# Ranking nanobody variants against a molybdopterin synthase subunit

The most distinctive residue of this site is a glutamate on a target helix, around which the nanobody gathers much of its CDR3 loop. The target is a bacterial molybdopterin synthase sulfur carrier subunit. All structures and outcomes here are computed, and none has been checked by experiment.

Target sequence: MTQLNLLGPAREAAGIGRVEVSGETVGEILDAAAERYGTEFARVLARSQVWVNSEPASRDSRVGPQDEVSVLPPVSGGCAEEPSVRSSIA

Starting nanobody: EVQLVESGGGLVQAGGSLRLSCAASGFLILFARMGWYRQAPGKQRVVVASISSSGSTYYPDSVKGRFTISRDNAKNTVYLQMNSLKPEDTAVYYCAKHSAFLPSKIHWGQGTQVTVSS

In silico complex, binder last:
Amino acid sequence: MTQLNLLGPAREAAGIGRVEVSGETVGEILDAAAERYGTEFARVLARSQVWVNSEPASRDSRVGPQDEVSVLPPVSGGCAEEPSVRSSIA
Amino acid sequence: EVQLVESGGGLVQAGGSLRLSCAASGFLILFARMGWYRQAPGKQRVVVASISSSGSTYYPDSVKGRFTISRDNAKNTVYLQMNSLKPEDTAVYYCAKHSAFLPSKIHWGQGTQVTVSS
């Protein structure tokens, strides 16, 4: 089981902010969450960034019981995420 | 509620082509493994195409090179392009959604008949 953290609109759509989800990759975690929390949540998820342990992740990223997957929906209210640091090398 | 509605079946001559469509509702196909299965009279329902949520595809040897599964995530629709059809492709074709929790659990559409005449 991997911890899934749901923020902002994702938390609102799911009705919960932290939950454990089974899966070996980020993609498996997201597919399971989308199935569990329904179509409104899945639409929010489709627009969200996903991080593993505070690092951007892809659907192929592997996850374990000690990892945290975070769903970060786009900010509402007009400001883009601040681009003070960009790294093409992670 | 998961609903899958197939269309595009019909009668076609051997060597011909058909395109099946599956309109999905109650979930986003973007986060689901989708598939096409077929069942001929008296036989078991067997997979003929599968596509993962990441876009990876699978085909059994009997249809590889002739059948192509694809999806349009914006329309929430899955397609099966069937080319070079043979009489042995005659079957009811079913759209399928695999459960993320229990991958052997499958949600089925009602099916669409494909008949390939000689």

That glutamate, target E35, forms a salt bridge with binder K97 and hydrogen bonds with binder S99 and the backbone of A100 and F101. CDR1 supplies mostly nonpolar packing, and CDR2 adds polar contacts. From here on, residues belong to the binder unless labelled as the target's.

## 1. G26S

G26 in CDR1 hydrogen bonds through its backbone to target T39. Serine is predicted to be neutral, so the starting design remains the current lead. The bond persists, as expected for one that needs no side chain, and F31 picks up contact with target R59.

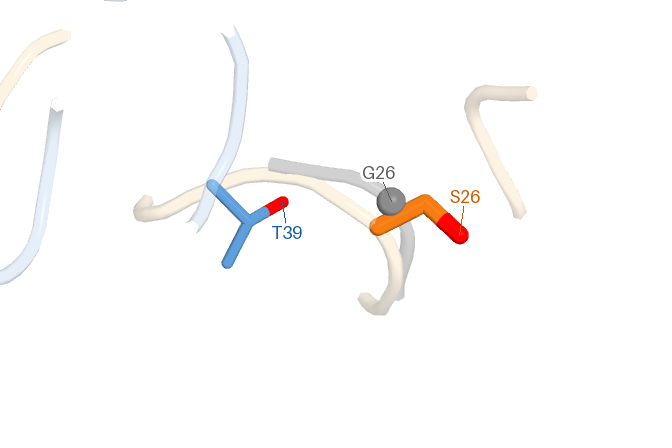
G26S beside target T39, with the old side chain gray, the new one orange and target residues blue. Each close-up shows one of several predicted models, with close polar atoms joined by dashes; some don't hold up in repeat predictions, and the text doesn't count them.

## 2. L28V + S53K

L28 in CDR1 rests against target A42 and R43, while S53 in CDR2 hydrogen bonds to target D31 and R59. This candidate ranks far worse, and the model cannot place it reliably. Valine may lack reach, or lysine may be repelled by target R59.

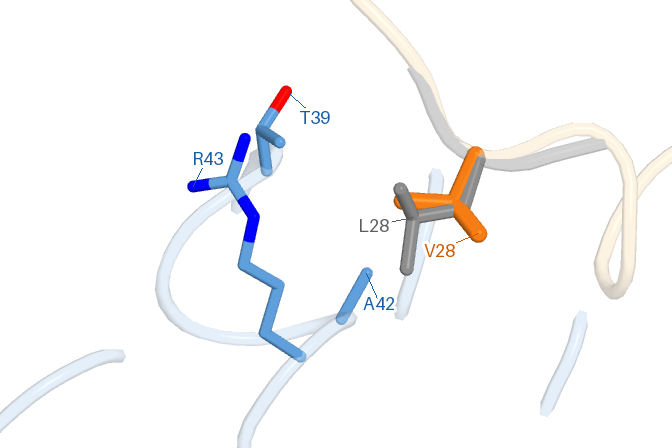
L28V laid onto the earlier pose, with target T39, A42 and R43.

## 3. S53E + S99N

Both swaps replace hydrogen-bonding serines: S53 at target D31 and R59, and S99 in CDR3 at target E35. The pair is computed to be strongly unfavorable. No dependable pose emerges, although a glutamate beside the acidic target D31 is a plausible liability.

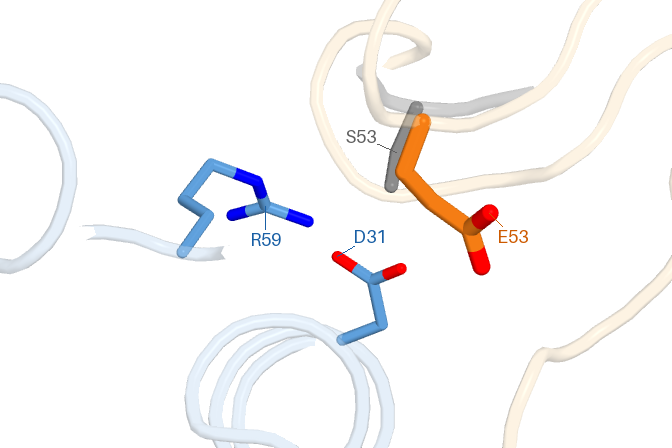
S53E overlaid on the earlier pose, with target D31 and R59.

## 4. L28W + S99H

Rings replace L28, which lies against target A42 and R43, and S99, which bonds to target E35. By the model, this candidate is far less likely to bind. Its placement is uncertain, so crowding at either position is only a guess.

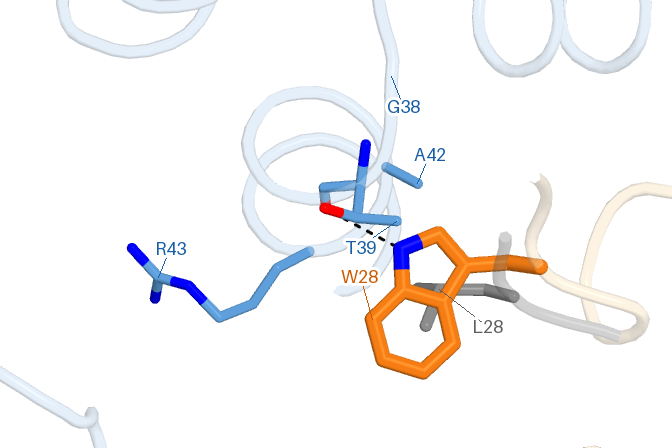
L28W with target G38, T39, A42 and R43.

## 5. S53Y

S53 changes alone, so the hydroxyl that links target D31 and R59 gives way to one on an aromatic ring. The swap is predicted to be severely deleterious and yields no trustworthy pose. A hydroxyl evidently is not enough, and serine's small size probably matters.

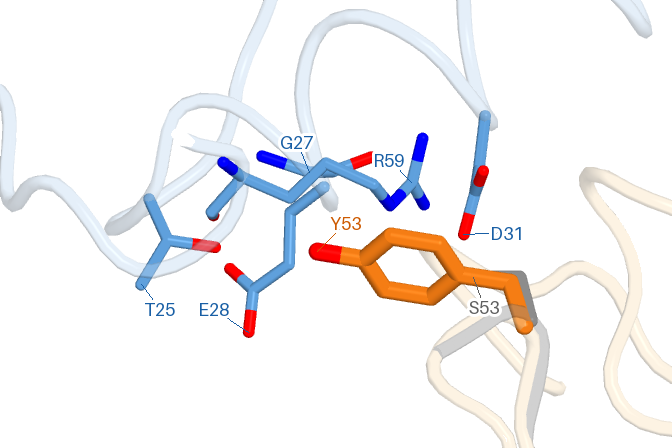
S53Y laid onto the earlier pose, with target T25, G27, E28, D31 and R59.

## 6. L30V + S53E

L30 in CDR1, which touches target A46, is shortened, while glutamate replaces S53 at target D31 and R59. The result ranks far worse, with no reliable geometry. S53E is the natural suspect because candidate 3 shares it, but neither candidate isolates it.

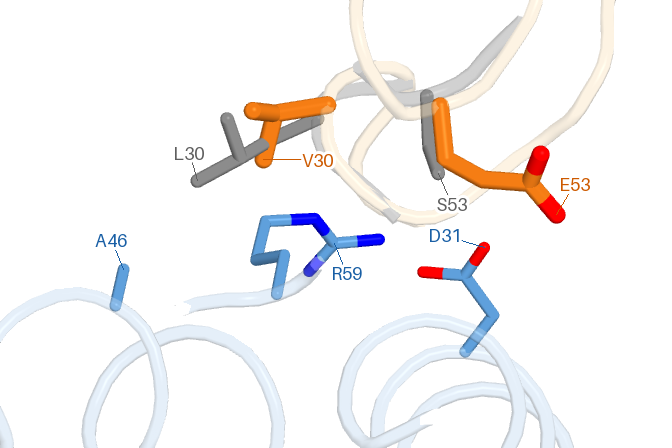
S53E and L30V overlaid on the earlier pose, with target D31, A46 and R59.

## 7. S99Y + F101I

In CDR3, S99 bonds to target E35, and F101 lies across target A32, E35 and R36. Swapping both is predicted to be beneficial, and this becomes the current lead. Y99 trades the hydrogen bond for packing against target E35, while I101 keeps the phenylalanine's partners and backbone bond. Isoleucine may fit this helix surface more neatly, but the credit cannot be divided here.

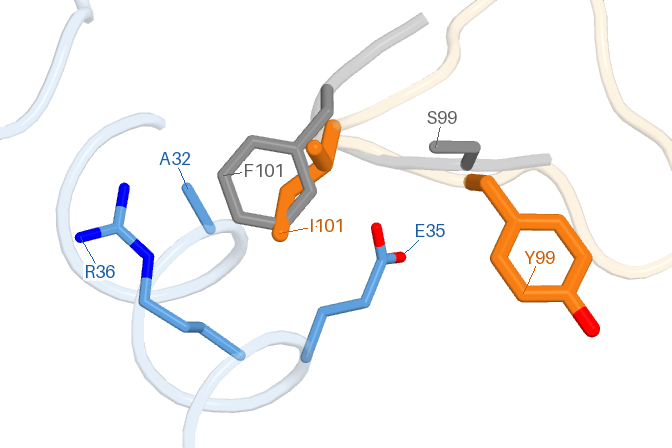
F101I and S99Y with target A32, E35 and R36.

## 8. F31Y + Y99W

F31 in CDR1 nestles among target L30, D31, A34, A42, L45, A46 and R59, and Y99 leans on target E35. Enlarging both is predicted to diminish binding sharply.

Y31 gains hydrogen bonds to the backbone of target L45 and A46 but leaves target R59, and W99 still meets target E35. Elsewhere L28 gains target T39, while A100 loses target A32 and I101 loses target R36. The added bulk may shift CDR3 on the helix.

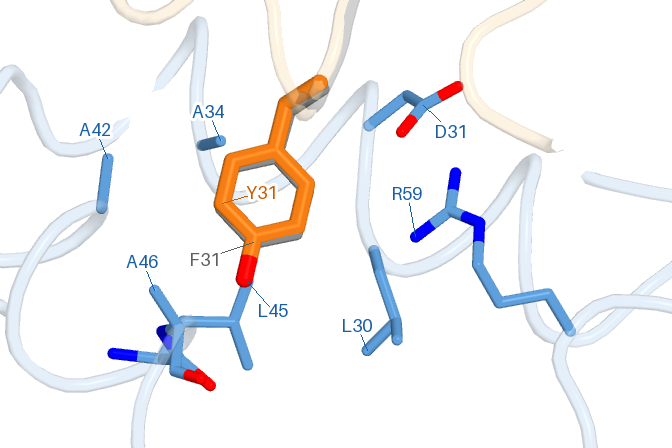
F31Y among target L30, D31, A34, A42, L45, A46 and R59.

## 9. F31Y

The only change is a hydroxyl on F31, in its largely nonpolar pocket around target A34 and L45. This ranks far worse than the current lead, and the pose is unresolved. Burying a polar group may be costly in this version of the binder, even without W99.

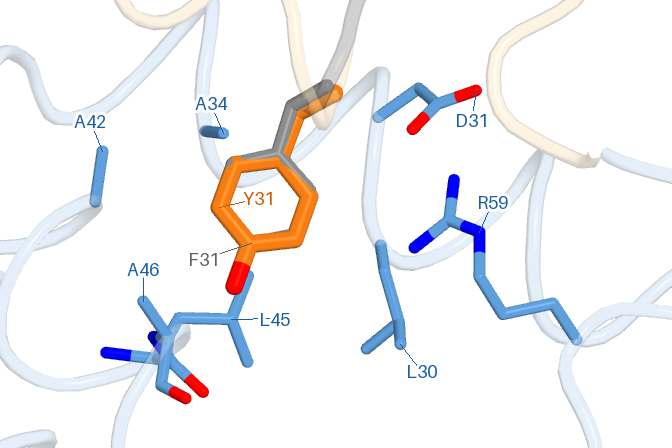
F31Y with target L30, D31, A34, A42, L45, A46 and R59.

## 10. G26S + F27R

G26 makes its backbone bond to target T39, which its CDR1 neighbor F27 only grazes. Together the swaps are computed to be highly unfavorable, leaving no credible pose. Since G26S was neutral earlier, suspicion falls on R27, which might disturb the loop or repel target R43.

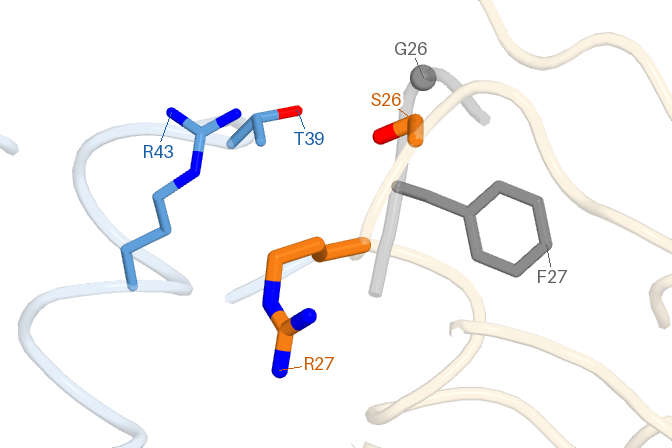
G26S and F27R laid onto the earlier pose, with target T39 and R43.

## 11. S54D + Y99T

S54 in CDR2 sits at the fringe of target R59 and D60, and Y99 covers target E35. This candidate ranks worse. D54 only brushes target R59, T99 hardly reaches target E35, and F31 loses target L30. Reduced packing or a new negative charge near target D60 could be responsible.

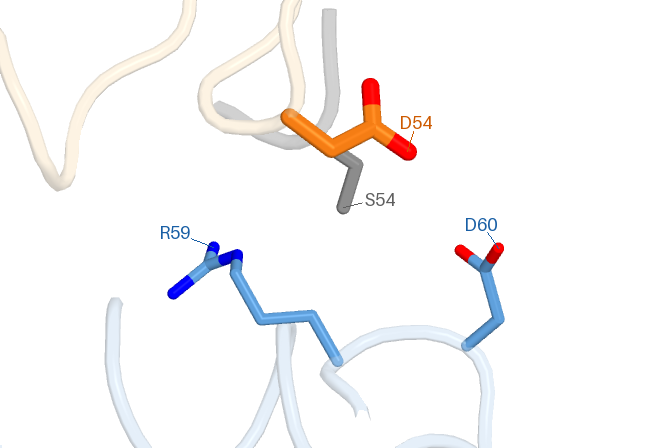
S54D with target R59 and D60.

## 12. R33K + L102D

R33 in CDR1 has no consistent target contact, and L102 in CDR3 just skims target E35. The pair is predicted to boost binding and is carried forward in the current lead. Neither new residue holds a steady contact with the target, so the contacts do not explain the gain.

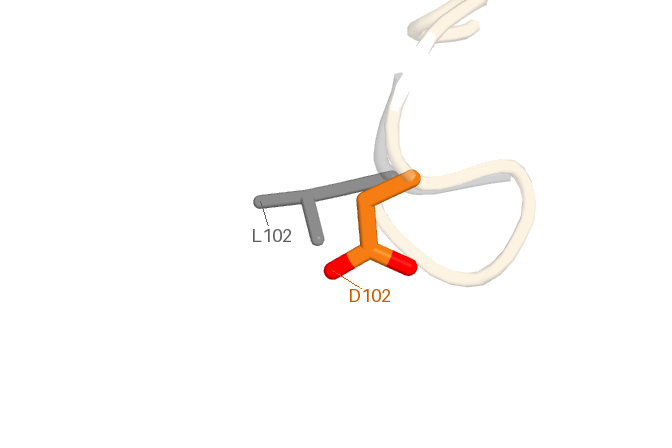
L102D, with no target residue close enough to draw.

## 13. F31Y + S56T

F31 occupies the pocket by target L45 and A46, whereas S56 in CDR2 has no regular target partner. The combination is predicted to be neutral and is not kept. Y31 retains the pocket contacts and bonds to the backbone of target L45 and A46. Tyrosine's cost thus seems to depend on context, and S56T or the swaps from candidate 12 may offset it.

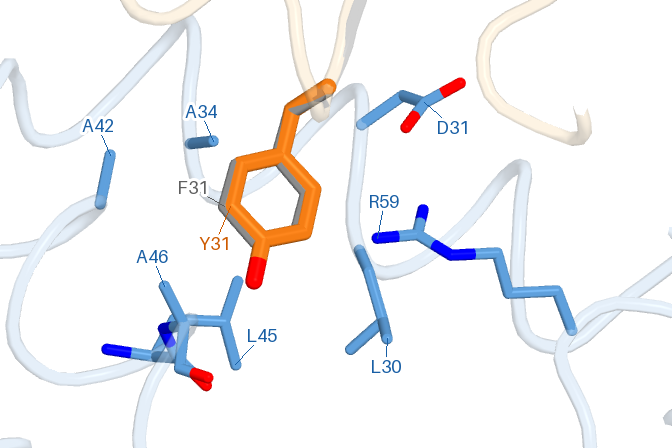
F31Y surrounded by target L30, D31, A34, A42, L45, A46 and R59.

## 14. F27Y

F27, in marginal contact with target T39, gains a hydroxyl. By the model, the variant is less likely to bind. Y27 remains marginal, but the salt bridge from K97 to target E35 disappears, suggesting an indirect effect on how the loops sit.

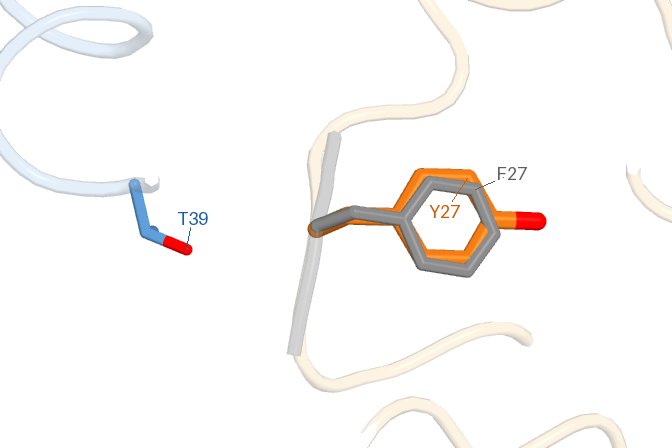
F27Y beside target T39.

## 15. L30Y + S53H

In the current lead, L30 touches target A46 and S53 bonds to target D31. Rings at both positions rank far worse. Yet Y30 keeps its contact, and H53 keeps the bond while pressing against target G27, D31 and R59. The contacts alone do not account for the drop, though it fits a preference for a small residue at 53.

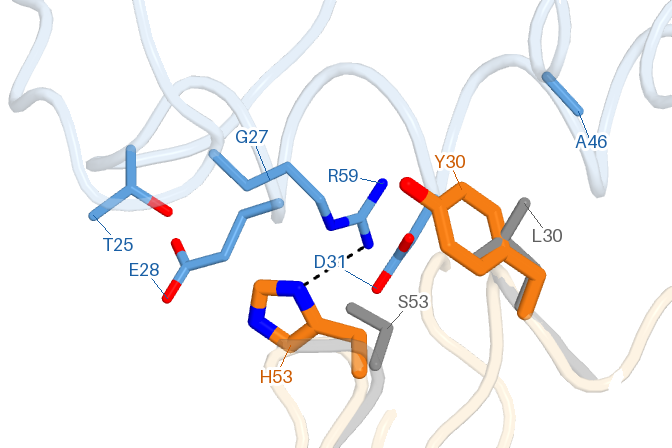
S53H and L30Y with target T25, G27, E28, D31, A46 and R59.

## 16. Y99S

Y99, lying against target E35, returns to serine. The swap is computed to be favorable and is kept. The side-chain hydrogen bond to target E35 returns, although I101 loses its backbone bond there and F31 loses target R59. A short donor seems to suit the carboxylate better than ring packing does, which hints that F101I drove the gain in candidate 7.

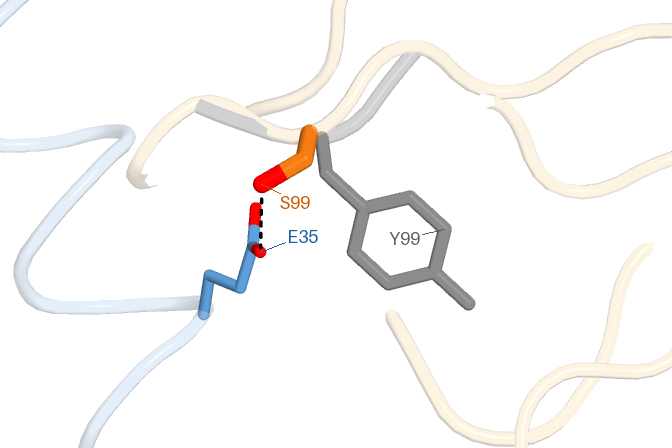
Y99S beside target E35.

## The overall best and what the target wants

Candidate 16 is the overall best. It differs from the start by R33K + F101I + L102D and ranks far better, with a confidently predicted interface.

Final sequence: EVQLVESGGGLVQAGGSLRLSCAASGFLILFAKMGWYRQAPGKQRVVVASISSSGSTYYPDSVKGRFTISRDNAKNTVYLQMNSLKPEDTAVYYCAKHSAIDPSKIHWGQGTQVTVSS

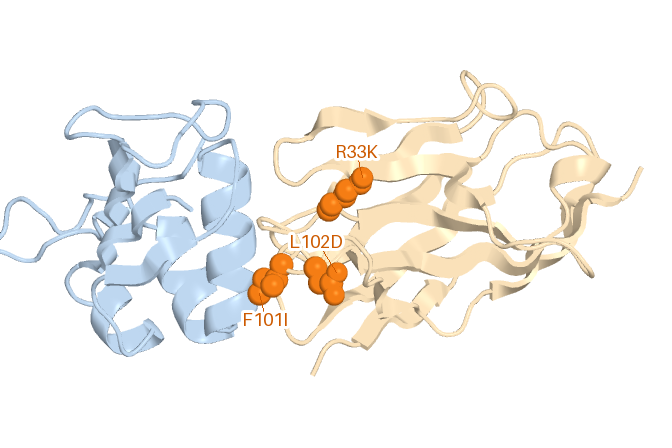
The final complex, with the target pale blue, the binder pale orange and side chains that differ from the start as orange spheres.

The predictions favor nonpolar CDR1 side chains against the target's helical surface: L28 on target T39, A42 and R43, L30 on target A46, and F31 among target D31, A34, A42, L45, A46 and I89. Target E35 is best served by the positive charge of K97, the small hydroxyl side chain of S99 and the backbone of A100, with aliphatic I101 packed alongside. Target D31 and R59 suit a small hydrogen-bonding residue, S53. K33 and D102 are favored as a pair, for no visible reason.

The predictions argue against enlarging S53, since every candidate that does so ranks far worse, and against replacing F27 with tyrosine or, probably, arginine. Tyrosine at 31 appears neutral at best, even when it adds hydrogen bonds, so extra contacts alone are a poor guide to predicted binding.